# Redesigning a nanobody against the PpiC domain of PrsA

The target was the PpiC domain of foldase protein PrsA from Lactococcus lactis subsp. cremoris.

Target sequence: QPKVTVQHILTSDEDTAKQVISDLAAGKDFAMLAKTDSIDTATKDNGGKISFELNNKTLDATFKDAAYKLKNGDYTQTPVKVTDGYEVIKMIN

Starting nanobody, numbered sequentially along the chain: QLQLVESGGGLVQAGGSMRLSCAASRNIASYSMGWHRQAPGKQRELVAKIVARKTDYADSVKGRFTISRDNTKNTVYLQMNSLKVEDTAVYYCAARRFLMPPTYWGQGTQVTVSS

Predicted complex (target, then binder):
């Protein structure tokens, strides 16, 4: 099955996610921002990477929908509200 | 498999206070944690949740209940003050890994508020 790989940063509040997006627009490294700002301890020290099968049925649907809209290398331009907080997502492949 | 065990429930007079604890079987730092309650004849409702340090409360308990967590003890607490008869319910601890179902539930602990 085809896999999707993204980098993600989960924050508990919207303003932090907005700051992350601003920092990305200023050219800062996504992996460094994940380490600094993500609350997801499972992925923050690995560049925020998460991979899942294209037709995965268990991952948060809003997260997947936002990821699927991105071209490779692009990242979300506004925070994505998910059940657990706010996401910034970058499509890798 | 995350297992959750609630404790601290019981009988308390209206106006009183009670603290519930929820012990988790493993590290909870990557979990969204919450307390829900179910009164007789009602659906289970979210009472409080904590994601990292951000807390959210049902309107009916704001200012009276406080959720907190100690990740070094893998424990979540619910401090309940100014208790009302309407707070009588079975209280359940809940945990959810970020982005992923399922929600894990404890067995529940009964809280009974007498007038």

All structures, and every verdict on whether a change strengthened, weakened or maintained binding, were computed rather than measured.

## Round 1

Replacing Pro101 with Phe in the nanobody's CDR3 improved the modelled interface and set a new baseline. Proline had simply rested against target Thr58, whereas phenylalanine formed a main-chain hydrogen bond with the Thr58 backbone. Proline has no amide hydrogen, so the benefit may have come from the backbone more than from the aromatic ring. Elsewhere, binder Ser32 gained a hydrogen bond to target Asp84, and binder Met100 reached target Leu59.

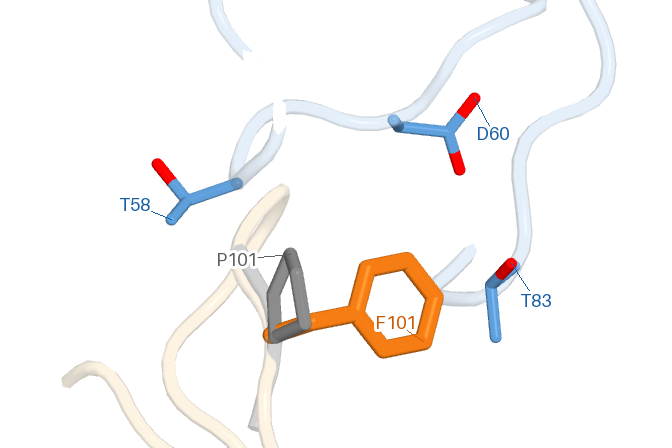
Pro101 to Phe, with the old side chain in gray, the new one in orange, and target Thr58, Asp60 and Thr83 in blue. The close-ups each come from a single predicted structure, whose polar contacts are dashed; the text counts only contacts that most of the models share.

## Round 2

Arg96 to Gln, also in CDR3, ranked far worse than the baseline. The arginine had lain against target Thr83 and formed a salt bridge with target Asp84. The variant could not be placed reliably on the target, plausibly because the shorter, neutral glutamine cannot supply that charge pair.

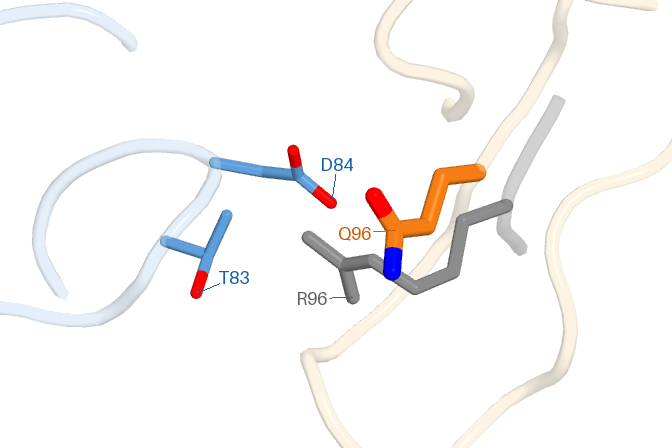
Arg96 to Gln beside target Thr83 and Asp84.

## Round 3

Ala29 to Glu in CDR1 and Met100 to Gly in CDR3 were together predicted to be very harmful. Ala29 had only grazed target Thr41, while Met100 had covered target Thr58 and Leu59. No dependable binding geometry emerged afterwards. Glycine removes the packing side chain and loosens the loop, which makes it the likelier cause, but neither replacement was tested alone.

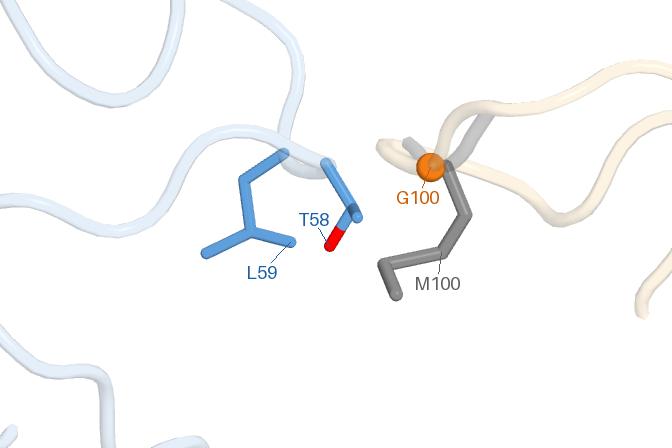
Met100 to Gly beside target Thr58 and Leu59.

## Round 4

Arg96 to Asn was predicted to destabilize the complex severely. Where arginine had engaged target Thr83 and Asp84, there was now no trustworthy interface to inspect. Asparagine is uncharged and shorter even than glutamine, so the same loss of charge and reach probably applied.

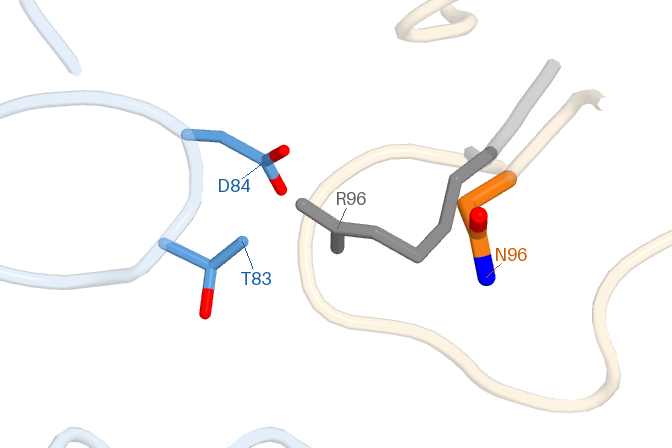
Arg96 to Asn with target Thr83 and Asp84.

## Round 5

With Leu99 to His and Phe101 to Ser, both in CDR3, the modelled interface deteriorated sharply. Leu99 had nestled against target His8, Phe63 and Glu87, while its backbone hydrogen-bonded to target Asp84 and the main chain of Asp60. Phe101 had supplied the backbone bond to target Thr58.

The variant's position on the target was uncertain. Serine could in principle keep the backbone bond, so suspicion falls on putting a polar imidazole next to target Phe63, although the pair leaves this unproven.

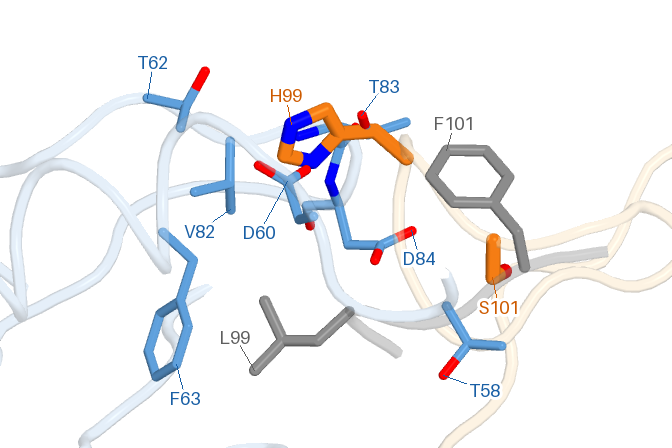
Leu99 to His and Phe101 to Ser, overlaid on the earlier pose near target Thr58, Asp60, Phe63 and Asp84.

## Round 6

Ala29 to Asp in CDR1, combined with Phe98 to Tyr in CDR3, ranked better, and both entered the baseline. Asp29 settled against target Thr41, which alanine had hardly reached. Tyr98 kept the phenylalanine's contacts with target Leu10, Ile39, Asp40 and Asp84. That patch is part greasy and part acidic, so a ring with a hydroxyl may suit it, but the fuller contact at binder position 29 could equally explain the gain.

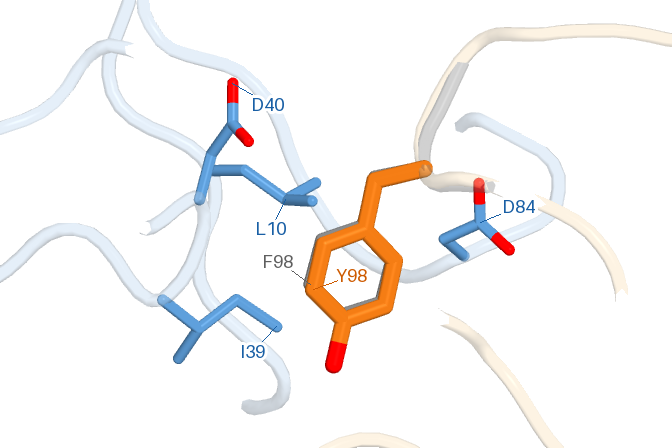
Phe98 to Tyr among target Leu10, Ile39, Asp40 and Asp84.

## Round 7

The CDR1 replacement Ser32 to His was predicted to be strongly harmful. Serine had hydrogen-bonded to target Asp84, and with histidine no convincing complex was obtained. Binder residues 96, 98 and 99 also gathered around that aspartate, so there was probably too little room for a ring.

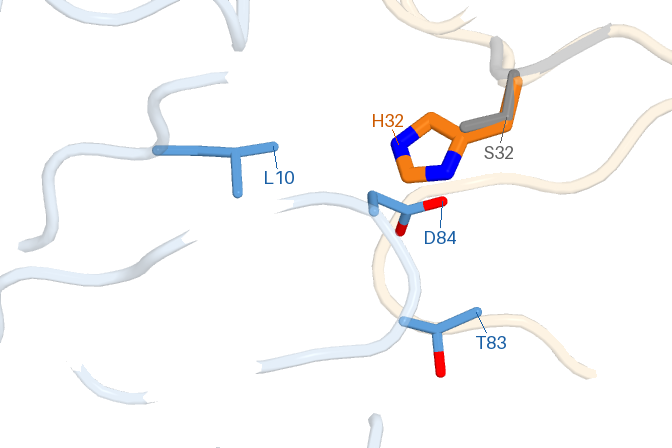
Ser32 to His, superimposed on the earlier pose with target Leu10, Thr83 and Asp84.

## Round 8

Phe101 to Pro, a return to the starting residue, ranked far worse, so phenylalanine stayed. The backbone hydrogen bond to target Thr58 gave way to simple packing. Binder Met100 lost target Leu59, and binder Ser30 lost its bond to the backbone of target Ala42. A new salt bridge between binder Arg96 and target Asp60 evidently did not compensate. This mirrored round 1 and supported the idea that position 101 needs a free backbone amide.

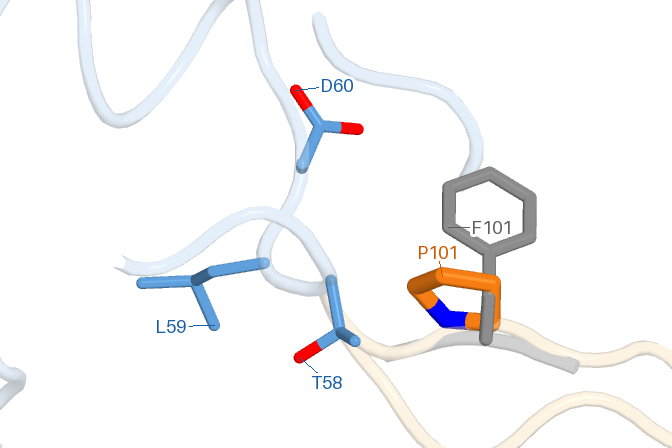
Phe101 to Pro alongside target Thr58, Leu59 and Asp60.

## Round 9

In CDR2, Ala52 to Gly and Lys54 to Val together ranked worse and were dropped. Alanine had leaned on target Ile39, which glycine only brushed. Valine preserved the lysine's contact with target Ser12, and the backbone of binder Val51 gained a hydrogen bond to that serine. Losing the small hydrophobic contact with Ile39 may have outweighed the new bond, though a cost from the valine cannot be excluded.

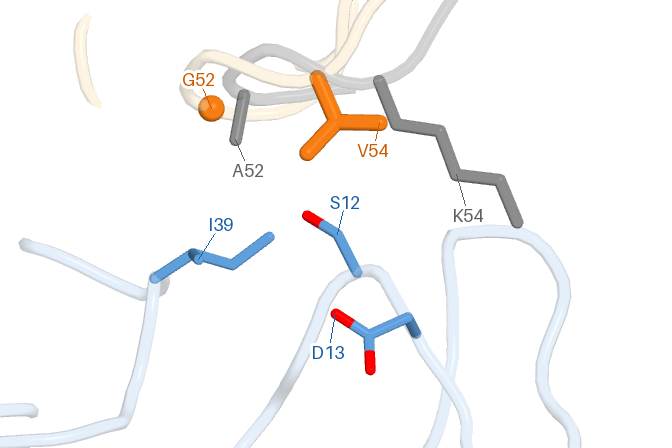
Lys54 to Val and Ala52 to Gly near target Ser12, Asp13 and Ile39.

## Round 10

Ser30 to Thr, Val51 to Leu and Arg96 to Tyr, one in each CDR, were jointly predicted to destabilize the complex greatly. Ser30 had hydrogen-bonded to target Thr41 and Ala42, and Val51 had skimmed target Ser12, Ile39 and Asp84. The variant had no well-defined binding mode. Removing the Arg96 salt bridge to target Asp84 could account for this by itself, so little was learned about the other two replacements.

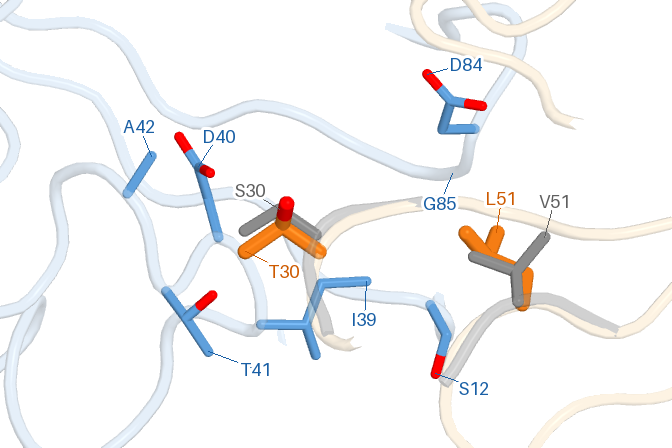
Ser30 to Thr and Val51 to Leu, overlaid on the earlier pose near target Ser12, Ile39, Thr41, Ala42 and Asp84.

## Round 11

Met100 to Phe and Phe101 to Val, neighbours in CDR3, were predicted to stabilize the complex and were carried forward. Phe100 took over the methionine's contacts with target Thr58 and Leu59, perhaps offering a broader, more rigid surface. Val101 kept the backbone bond to Thr58 and added packing against it, while binder Leu99 regained contact with target His8. The credit cannot be divided, but the backbone bond did not require an aromatic residue at 101.

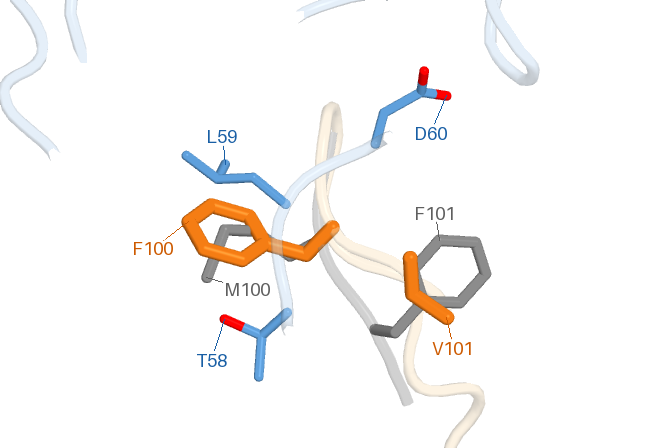
Met100 to Phe and Phe101 to Val beside target Thr58, Leu59 and Asp60.

## Round 12

The combination of Ser32 to Thr, Arg96 to Thr and Phe100 to Glu ranked far worse than the new baseline. Ser32 had by then been only lightly touching target Asp84, but Arg96 had still paired with it, and Phe100 had covered target Thr58 and Leu59. No credible arrangement was found for the variant. Removing a positive charge and adding a negative one probably suited this acidic surface poorly, though the individual effects were not separated.

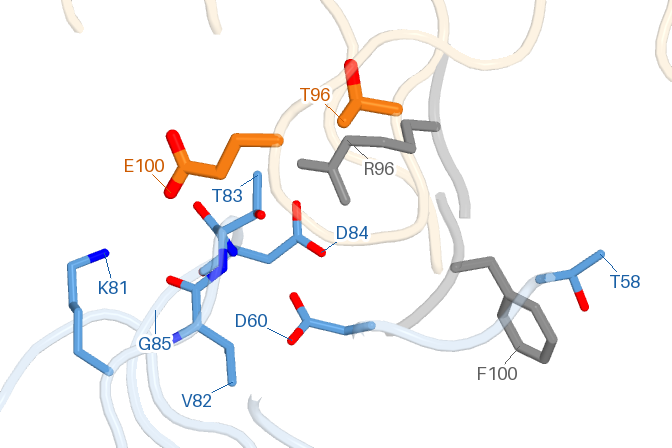
Phe100 to Glu and Arg96 to Thr, superimposed on the earlier pose near target Thr58, Asp60, Thr83 and Asp84.

## Round 13

When the only replacement was Arg96 to Lys, the modelled interface deteriorated drastically. Lysine retained the positive charge, yet the nanobody no longer docked convincingly. Charge alone therefore seemed insufficient. Arginine's longer reach and flat guanidinium group may be what let it lie against target Thr83 while pairing with Asp84.

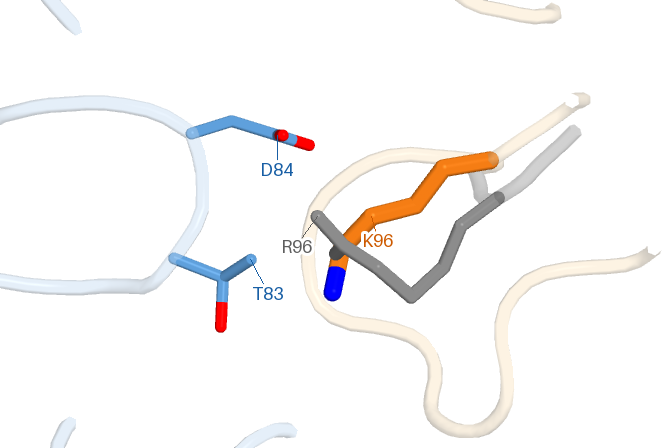
Arg96 to Lys next to target Thr83 and Asp84.

## Round 14

Asp29 to Gly together with Arg96 to Lys was predicted to be highly harmful. The original side chains had met target Thr41 and target Thr83 and Asp84, respectively, and the variant's placement was too uncertain to read new contacts. Since lysine alone had already ranked far worse, the glycine's effect could not be judged.

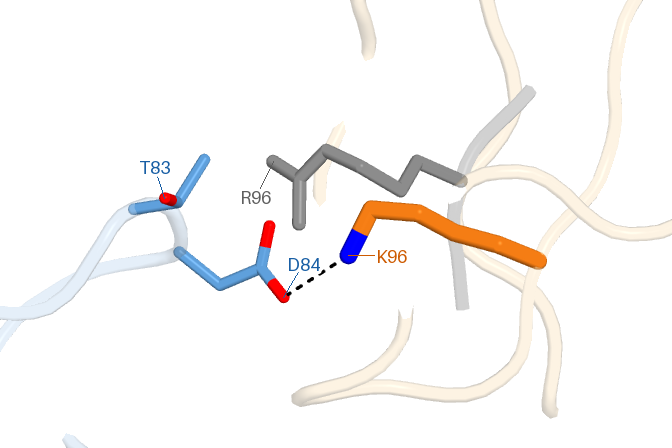
Arg96 to Lys, shown with target Thr83 and Asp84.

## Round 15

Val51 to Leu in CDR2 and Tyr98 to Arg in CDR3 ranked far worse, leaving the baseline unchanged. Val51 had sat against target Asp84, and Tyr98 against target Leu10, Ile39, Asp40 and Asp84. The variant gave no reliable complex. Despite the nearby aspartates, arginine may have been a poor match for the hydrophobic part of that patch. Crowding by Leu51, which was never tried alone, is also possible.

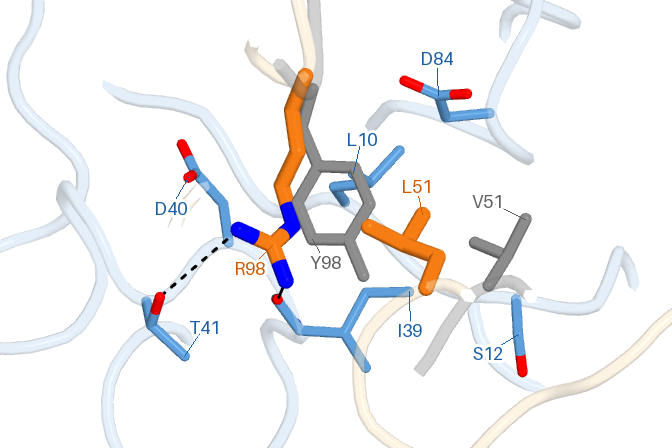
Tyr98 to Arg and Val51 to Leu near target Leu10, Ser12, Ile39, Asp40 and Asp84.

## Round 16

Ser30 to Ala and Tyr31 to His in CDR1, with Tyr98 to Leu in CDR3, were predicted to be helpful as a set and were kept. Ser30 had hydrogen-bonded to target Asp40, Thr41 and Ala42, whereas Ala30 bonded only through its backbone to Thr41. Neither residue at position 31 touched the target consistently. Leu98 held on to target Leu10, Ile39 and Asp84 but gave up Asp40. Binder Leu99 exchanged target His8 for Leu59, and binder Val51 stopped packing against target Asp84.

These contacts, mostly losses, do not explain the gain, although they suggest that an aliphatic side chain can serve at position 98.

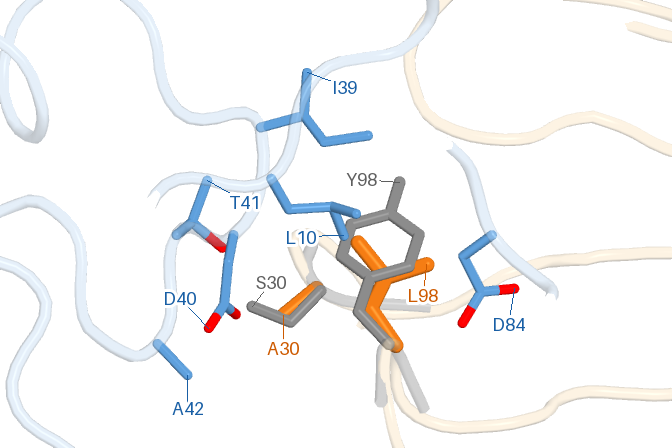
Tyr98 to Leu and Ser30 to Ala with target Leu10, Ile39, Asp40, Thr41, Ala42 and Asp84.

## The final design

The round 16 design was the best overall, ranking far better than the start, and its interface was predicted with confidence. It differed from the start by Ala29 to Asp, Ser30 to Ala, Tyr31 to His, Phe98 to Leu, Met100 to Phe and Pro101 to Val.

Final sequence: QLQLVESGGGLVQAGGSMRLSCAASRNIDAHSMGWHRQAPGKQRELVAKIVARKTDYADSVKGRFTISRDNTKNTVYLQMNSLKVEDTAVYYCAARRLLFVPTYWGQGTQVTVSS

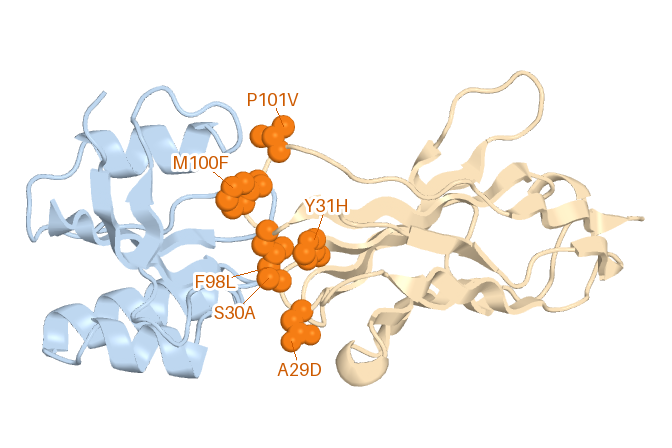
The whole final complex, with the target in pale blue, the binder in pale orange and the side chains that differ from the start as orange spheres.

## What this target wants from a binder

The predictions favor an interface carried mainly by CDR3, with arginine at binder position 96 pairing with target Asp84. At 98 they favor a largely hydrophobic side chain (Leu, Tyr or Phe) against target Leu10 and Ile39. They favor keeping Leu99, whose side chain meets target Leu59, Phe63 and Glu87 while its backbone bonds to Asp60 and Asp84. Position 100 suits a large nonpolar residue such as Phe or Met over target Thr58 and Leu59, and position 101 a residue such as Val or Phe that can bond backbone to backbone with Thr58. Supporting contacts come from binder Pro102 on target Thr58, binder Ala52 on target Ile39, and the backbone of binder Ala30 on target Thr41.

The clearest things to avoid, each predicted from single replacements, are exchanging Arg96 even for lysine, proline at 101, and a bulky histidine at 32. Glycine at 52 or 100, glutamate at 100, histidine at 99 and arginine at 98 also look unfavorable, but they were seen only alongside other replacements, so those warnings are less certain.